# Side-chain substitutions in a nanobody against a Paenibacillus nucleotidyltransferase

The target is a nucleotidyltransferase family protein from Paenibacillus. The site addressed here combines its N-terminal helix with a strand near its C-terminus. All structures and binding effects described below are computed predictions rather than laboratory measurements.

Target sequence: MASQDGELQLRLIHTLSQSPILNALFTAAQSLEPLPYYIGAGCLVQTVWNELTGRPLNYGISDIDIIYFNDNDLSYAAENKVVERAKTLFSHLPFPVDIKNQARVHLWYQDKFGIELRPYSSLEDAINSWPTTATCLGARLNSDHRWQIYAPYGLEDLFGLIVRPNKALIDEGIYYSKTHKWSRKWPELHIASW

Starting nanobody (VHH): QVQLQESGGGLVQPGSSLRLSCAASGFSFSGHAMHWVRQAPGKGPEWVSSISADGSKKNYATSVKGRFSISRDNPSKTLYLQMNSLRPEDSAVYYCAALDRKRRGYLVTIELYRGQGTQVTVSS

Computed backbone of the complex, before any changes:
């Protein structure tokens, strides 16, 4: 199912805008300005999958991920202040909101997994490494009512129900673990082999 | 205030024609590409047609190509959709939308306005 980029971006915005929960999320997230941030792919992608498969728009969504970027203070304490602020800011949402500073991921990723990770230079740098082409997606609705959509692999896989690996930072085991969980909720997904 | 108001929907029999209109105000109509999107009950939104800001480029979904025709009149700030040979599967709420898009690499910034829609029902 091929469409032009502009049509899929319009389709994405229309689908996301039909969700009262996502509307509340996008509006509340504007209080994070001027920090650079995106709503992360999970809830966005799952809302689209729900629309495409005829399910309620919030079906199967268990949490919301937000990413922000602040390289002026990489301390855990600075991130925790943002986490505590987010609890208040998003307290009206029916899902837990996880918020993380992408500028500090290399500090805990290396310690925890023993894998050297070069510091991300931006939110876009982080999104480029996410596990699948369909989930390399971030979006925000700015306070001036403009959408910003970052999709380095386009939106065709998302709207085609295709899950295709992005091998930048994951291995085969992680890929199939994630896609097995998704296939239970959305059996319509076409899981590309590793 | 930005306003997009669709009209011209209704209940018609298969094979009929309808002409939808969308009256625009409160933004630079001639600076925006325009689109028709439809949504049937229980289904996702489906893009129907688009027309460039100056009207020089028109695109149609495969399901409507040859039957539907998009046009615009920039002086009157009005978008049109001529729908011929209507089928029951064309039944939906039809929305007009105004889009201006700026791209920087893979980041797209989108200014989007859309109306409340007009119902088209095709049944015998």
């Amino acid at each position: 199912m091929a469409s032009q980029d502009g049509e899929l971006q319009l389709r994405l915005i229309h689908t996301l805008s039909q969700s009262p929960i996502l509307n509340a999320l996008f509006t509340a997230a504007q209080s994070l300005e001027p920090l650079p941030y995106y709503i992360g792919a999970g809830c966005l992608v799952q809302t689209v999958w729900n629309e495409l498969t005829g399910r309620p728009l919030n079906y199967g969504i268990s949490d919301i991920d937000i990413i922000y970027f602040n390289d002026n203070d990489l301390s855990y304490a600075a991130e925790n202040k943002v986490v505590e602020r987010a609890k208040t800011l998003f307290s009206h949402l029916p899902f837990p909101v996880d918020i993380k500073n992408q500028a500090r991921v290399h500090l805990w990723y290396q310690d925890k997994f023993g894998i050297e990770l070069r510091p991300y230079s931006s939110l876009e740098d982080a999104i480029n490494s996410w596990p699948t082409t369909a989930t390399c997606l971030g979006a925000r609705l700015n306070s001036d009512h403009r959408w910003q959509i970052y999709a380095p692999y386009g939106l065709e896989d998302l709207f085609g129900l295709i899950v295709r690996p992005n091998k930048a930072l994951i291995d085969e085991g992680i890929y199939y673990s994630k896609t097995h969980k998704w296939s239970r909720k959305w059996p319509e997904l076409h899981i590309a082999s590793w | 205030q930005v306003q997009l108001q669709e009209s011209g929907g209704g209940l018609v029999q298969p094979g009929s024609s309808l002409r939808l209109s969308c009256a625009a105000s409160g933004f630079s109509f001639s600076g925006h590409a325009m689109h028709w999107v439809r949504q049937a009950p229980g289904k996702g939104p489906e893009w129907v047609s688009s027309i460039s800001a100056d009207g020089s480029k028109k695109n149609y979904a495969t399901s409507v190509k040859g039957r539907f025709s998009i046009s615009r009149d920039n002086p009157s700030k009005t978008l049109y959709l001529q729908m011929n040979s209507l089928r029951p599967e064309d039944s939906a709420v039809y929305y007009c939308a105004a889009l201006d898009r700026k791209r920087r690499g893979y980041l797209v910034t989108i200014e989007l306005y859309r109306g409340q829609g007009t119902q088209v029902t095709v049944s015998s």

Residues are numbered sequentially along each chain, without an antibody numbering scheme. In the starting model, the binder's CDR3 loop runs alongside the target strand, with Val108 and Ile110 forming backbone hydrogen bonds to target Ile149 and Trp147, respectively. Binder His35, Pro45, Trp47 and Leu112 lie against the helix. Each mutant is made from, and compared with, the current lead, meaning the best design so far.

## 1. V108N

Relative to the starting design, V108N is predicted to make the nanobody a far poorer binder. Binder Val108 rests against target Gln9 while pairing with the strand, whereas the mutant cannot be placed reliably on the target. A polar amide plausibly suits this position less than valine, which is hydrophobic and favours extended backbones. The starting design remains the lead.

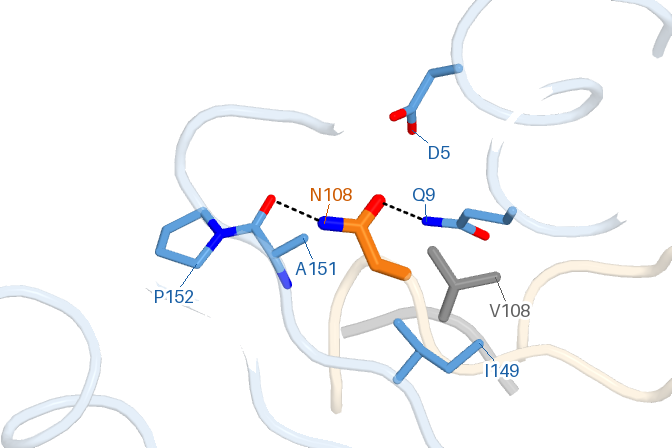
V108N is shown with the old side chain in gray, the new one in orange, and target Asp5, Gln9, Ile149, Ala151 and Pro152 in blue. Throughout, dashed lines are the polar contacts of just the one model drawn; some don't hold up in repeat predictions, and the text doesn't count them.

## 2. Y106W

Y106W seems to help binding in the model and is carried forward. Both aromatic side chains lie against target Tyr150 and Pro152. Elsewhere, binder Val37, Trp47 and Leu99 gain contacts with target His14, Arg11 and Gly6, respectively, while binder Thr109 loses its hydrogen bond to target Gln148. The benefit may reflect closer seating against the helix more than the larger ring itself.

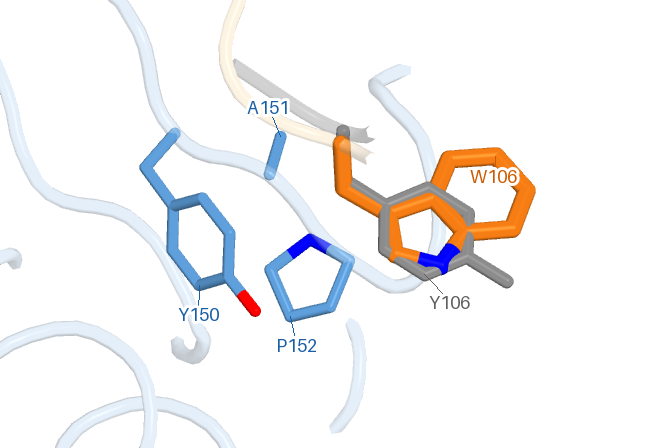
Y106W is shown beside target Tyr150, Ala151 and Pro152.

## 3. K58S

The K58S mutant is computed to bind far more strongly than the current lead and replaces it. Neither lysine nor serine at this CDR2 position keeps a persistent contact with the target. Binder Pro45 now reaches target Ser17, and binder Thr109 recovers its hydrogen bond to target Gln148. The effect appears indirect, and these contacts do not readily explain its size.

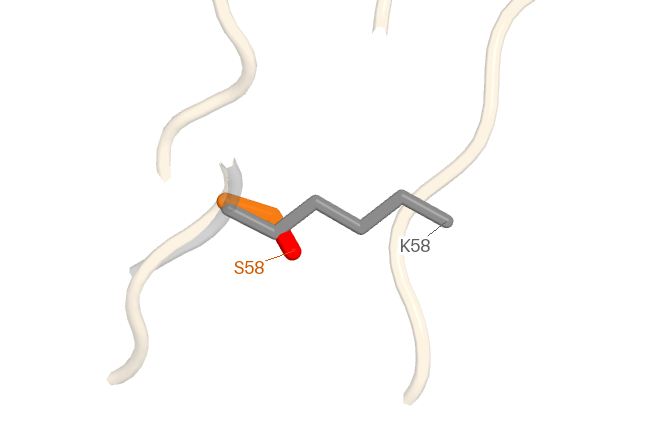
K58S is shown with the old binder overlaid on the new pose and no target residue near enough to draw.

## 4. V108I

Compared with the current lead, V108I gives a far poorer predicted binder. Isoleucine keeps the backbone bond to target Ile149 and touches target Gln9, which valine does not in this lead. However, binder Leu107 loses its contact with target Gln148, and binder Thr109 its hydrogen bond to that residue. The extra methyl group may displace these neighbours.

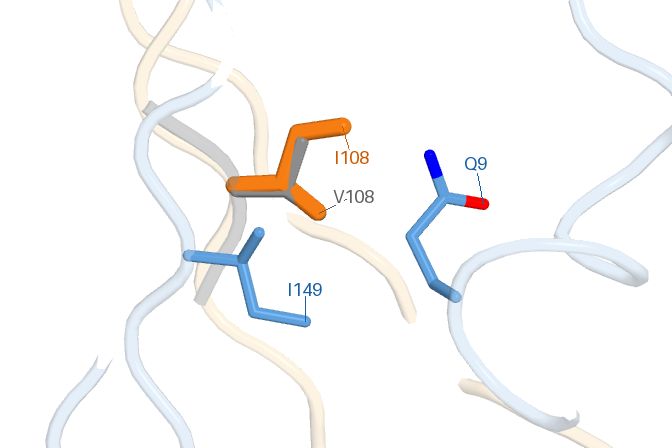
V108I is shown beside target Gln9 and Ile149.

## 5. I110V

I110V seems to hurt modelled binding severely. Valine preserves the backbone bond to target Trp147 and the contacts with target Gln9 and Ile13, but no longer reaches target Ile149. Binder Thr109 also disengages from target Gln148. In this lead, the longer side chain probably helps hold CDR3 against the strand.

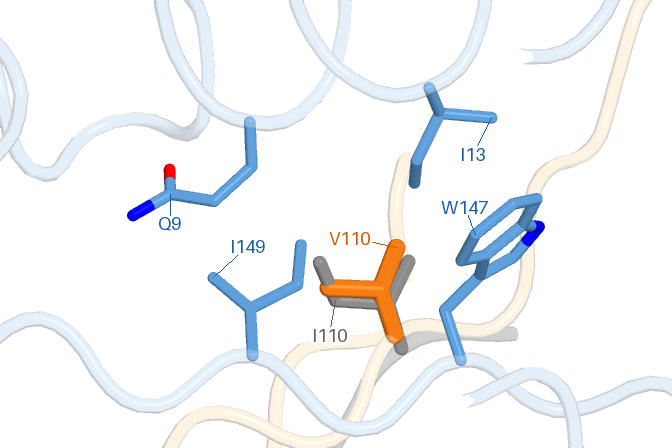
I110V is shown among target Gln9, Ile13, Trp147 and Ile149.

## 6. L99H

The L99H mutant is expected to bind far more weakly than the current lead. Binder Leu99 fits against target Gly6 and Leu10, whereas histidine only grazes Leu10, and binder Ala33 loses contact with target Asp5. Glycine leaves room on the helix surface, which an aliphatic side chain presumably fills better than a flat, polar ring.

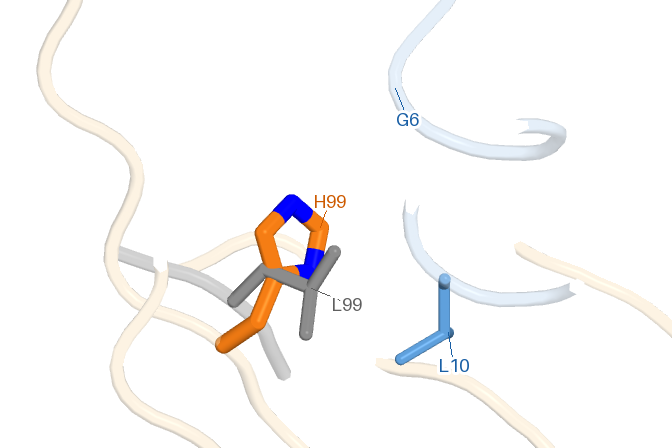
L99H is shown beside target Gly6 and Leu10.

## 7. E111W

Relative to the current lead, E111W is predicted to make the nanobody a much poorer binder. Binder Glu111 only brushes target Arg146 in this lead, and tryptophan makes fuller contact. Binder Leu107 and Leu112 also gain contacts with target Tyr38 and Leu10, respectively. These gains leave the decline unexplained, and show that more contact need not mean a better design.

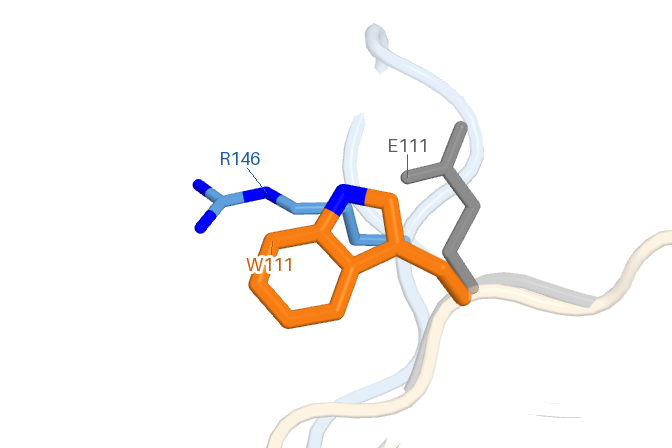
E111W is shown beside target Arg146.

## 8. L112I

L112I seems to improve computed binding and joins Y106W+K58S in the lead. Leucine only skims target Leu10 and His14, while isoleucine settles against target Leu10 and Ile13. The backbone of binder Gly44 gains a hydrogen bond to target Gln18, and binder Leu107 and Glu111 engage target Tyr38 and Arg146, respectively. Because leucine and isoleucine are isomers, the result suggests that branching nearer the backbone better matches this hydrophobic patch.

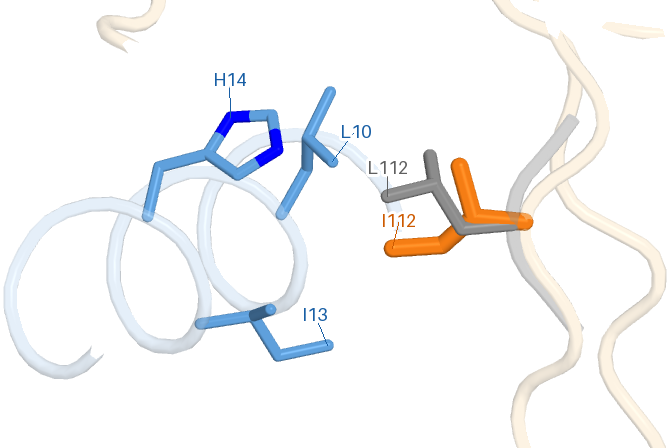
L112I is shown beside target Leu10, Ile13 and His14.

## 9. V108L

The V108L mutant is modelled as binding far more weakly than the current lead. Leucine retains both the contact with target Gln9 and the backbone bond to target Ile149, so the contacts offer no explanation. Taken with the asparagine and isoleucine mutants, this suggests that the position needs a side chain that is both compact and nonpolar.

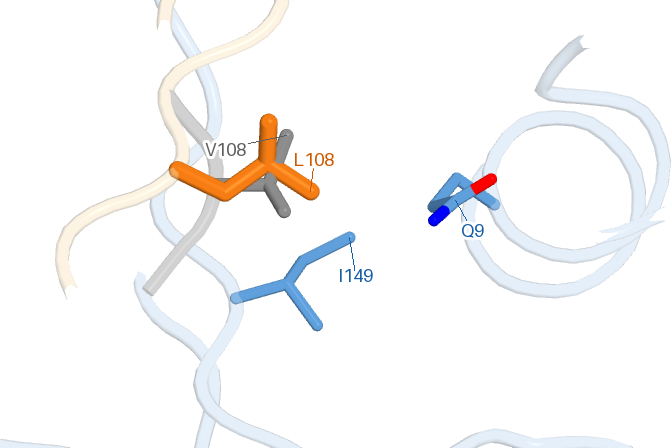
V108L is shown beside target Gln9 and Ile149.

## 10. I110V on the lead carrying L112I

This time, I110V is predicted to give a roughly equivalent binder, and the lead is unchanged. Both residues touch target Gln9 and Ile13 and pair with target Trp147, while binder Arg101 gains a hydrogen bond to the backbone of target Ser3. Here isoleucine already lacks the contact with target Ile149, which may explain why shortening it no longer matters.

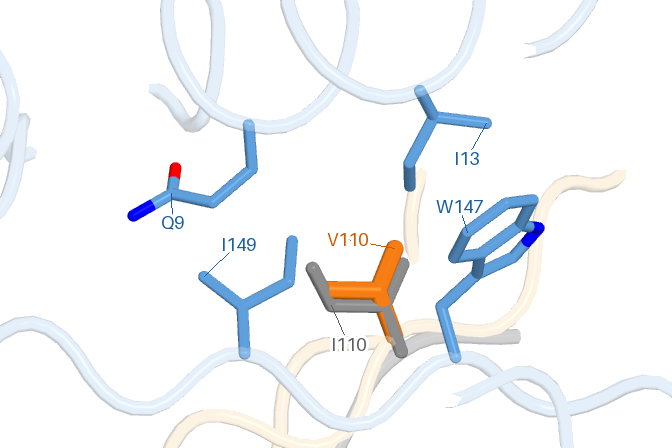
I110V is shown in this background with target Gln9, Ile13, Trp147 and Ile149.

## 11. R101N

R101N seems to hurt binding in the model. Binder Arg101 lies along target Asp5 and Gly6 and hydrogen-bonds to target Gln9, while asparagine keeps only a marginal contact with Gly6. The shorter side chain probably cannot span this turn of the helix.

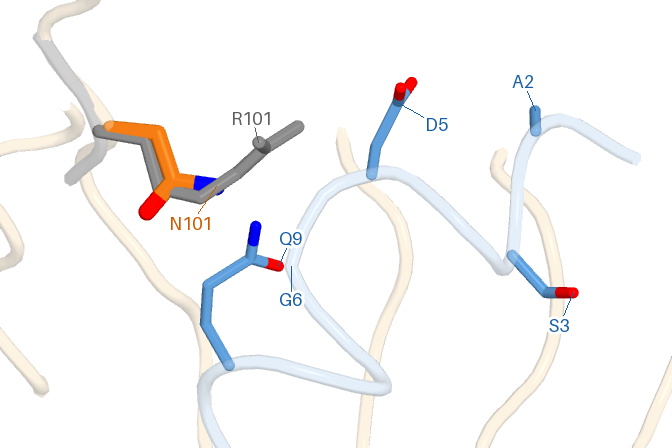
R101N is shown near target Ala2, Ser3, Asp5, Gly6 and Gln9.

## 12. N59K

The N59K mutant is computed to bind more weakly than the current lead. Binder Asn59 sits against target Glu7 and hydrogen-bonds to it. Lysine stays in contact and forms a salt bridge instead, and binder Arg101 bonds to the backbone of target Ser3. The charge pair may not repay the cost of desolvating and ordering a flexible lysine.

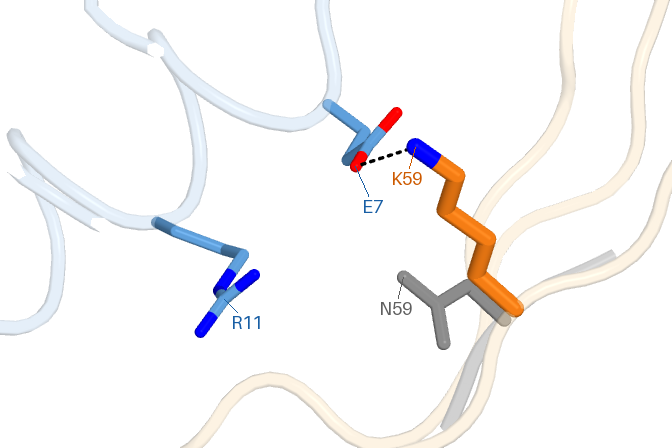
N59K is shown beside target Glu7 and Arg11.

## 13. E111K

Relative to the current lead, E111K gives an approximately equivalent predicted binder and is not retained. Lysine, like glutamate, rests against target Arg146. The hydrogen bond from binder Gly44 to target Gln18 is lost, and that from binder Arg101 to target Ser3 appears. Tolerance of a charge reversal suggests that attraction to Arg146 contributes little here.

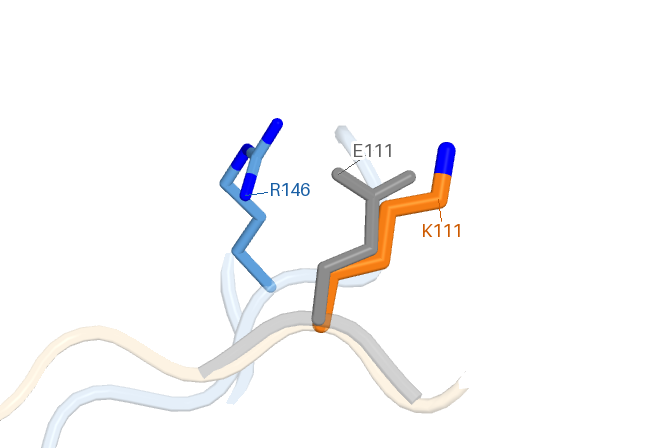
E111K is shown beside target Arg146.

## 14. N59Y

N59Y seems neutral for modelled binding, so the lead keeps asparagine. Tyrosine touches target Asp5 and Glu7, moving the hydrogen bond from Glu7 to Asp5. Binder Lys57 gains a salt bridge to target Asp5, and binder Arg101 a bond to target Ser3, but binder Trp47 and Ser50 lose contact with target Glu7. These changes may roughly cancel.

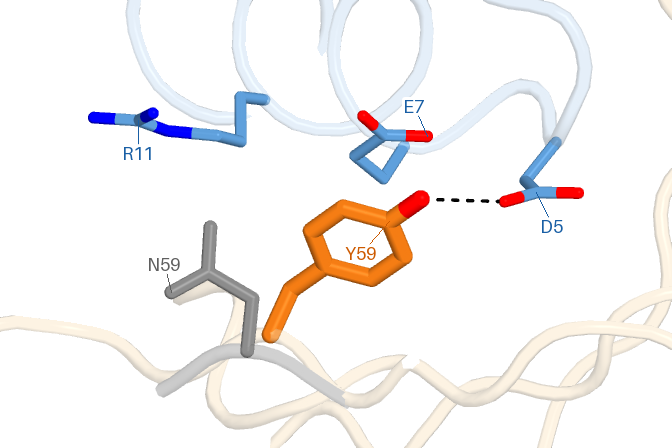
N59Y is shown beside target Asp5, Glu7 and Arg11.

## 15. W106Y

The W106Y mutant is expected to bind about as strongly as the current lead, which stays in place. Tyrosine keeps the contacts with target Tyr150 and Pro152 but lacks the backbone hydrogen bond to target Ala151. The earlier advantage of tryptophan therefore appears to depend on the surrounding sequence.

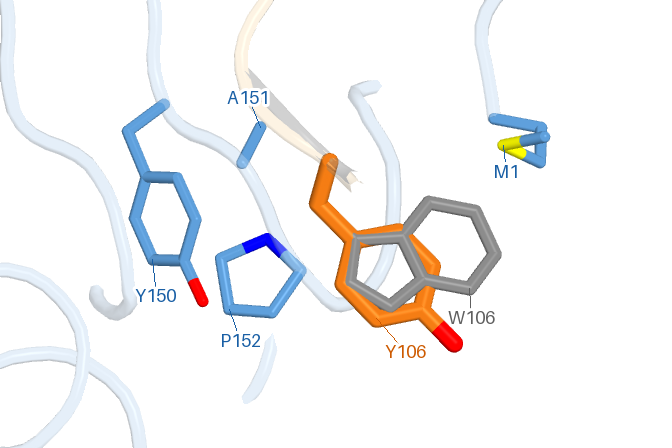
W106Y is shown near target Met1, Tyr150, Ala151 and Pro152.

## The resulting design and the preferences of the site

The best design overall carries K58S+Y106W+L112I. It is predicted to bind far better than the starting nanobody, and its interface is modelled with confidence.

Final sequence: QVQLQESGGGLVQPGSSLRLSCAASGFSFSGHAMHWVRQAPGKGPEWVSSISADGSKSNYATSVKGRFSISRDNPSKTLYLQMNSLRPEDSAVYYCAALDRKRRGWLVTIEIYRGQGTQVTVSS

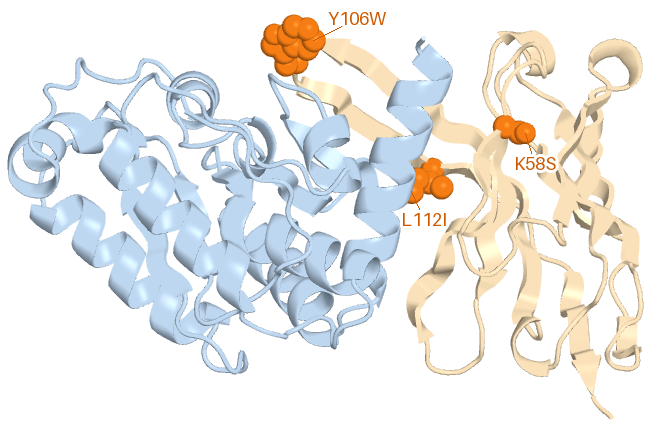
The final complex is shown with the target in pale blue, the binder in pale orange, and the side chains of K58S+Y106W+L112I as orange spheres.

The predictions favour a binder whose CDR3 pairs with the target strand through the backbones of residues 108 and 110, while closely fitted aliphatic side chains cover the helix. Valine is preferred at binder position 108, leucine at 99 and isoleucine at 112. Isoleucine is the safer choice at 110, where tolerance of valine depends on context. Either tryptophan or tyrosine at 106 covers target Tyr150 and Pro152 in the final background.

Around this core, the predictions favour the reach of binder Arg101 towards target Gln9, an uncharged hydrogen-bonding residue at 59 near target Glu7, and serine over lysine at 58, although that position makes no lasting contact. Position 111 accepts either charge. They disfavour a larger or polar residue at 108, histidine at 99, asparagine at 101, lysine at 59 and tryptophan at 111, even where the substitution adds a contact or a salt bridge.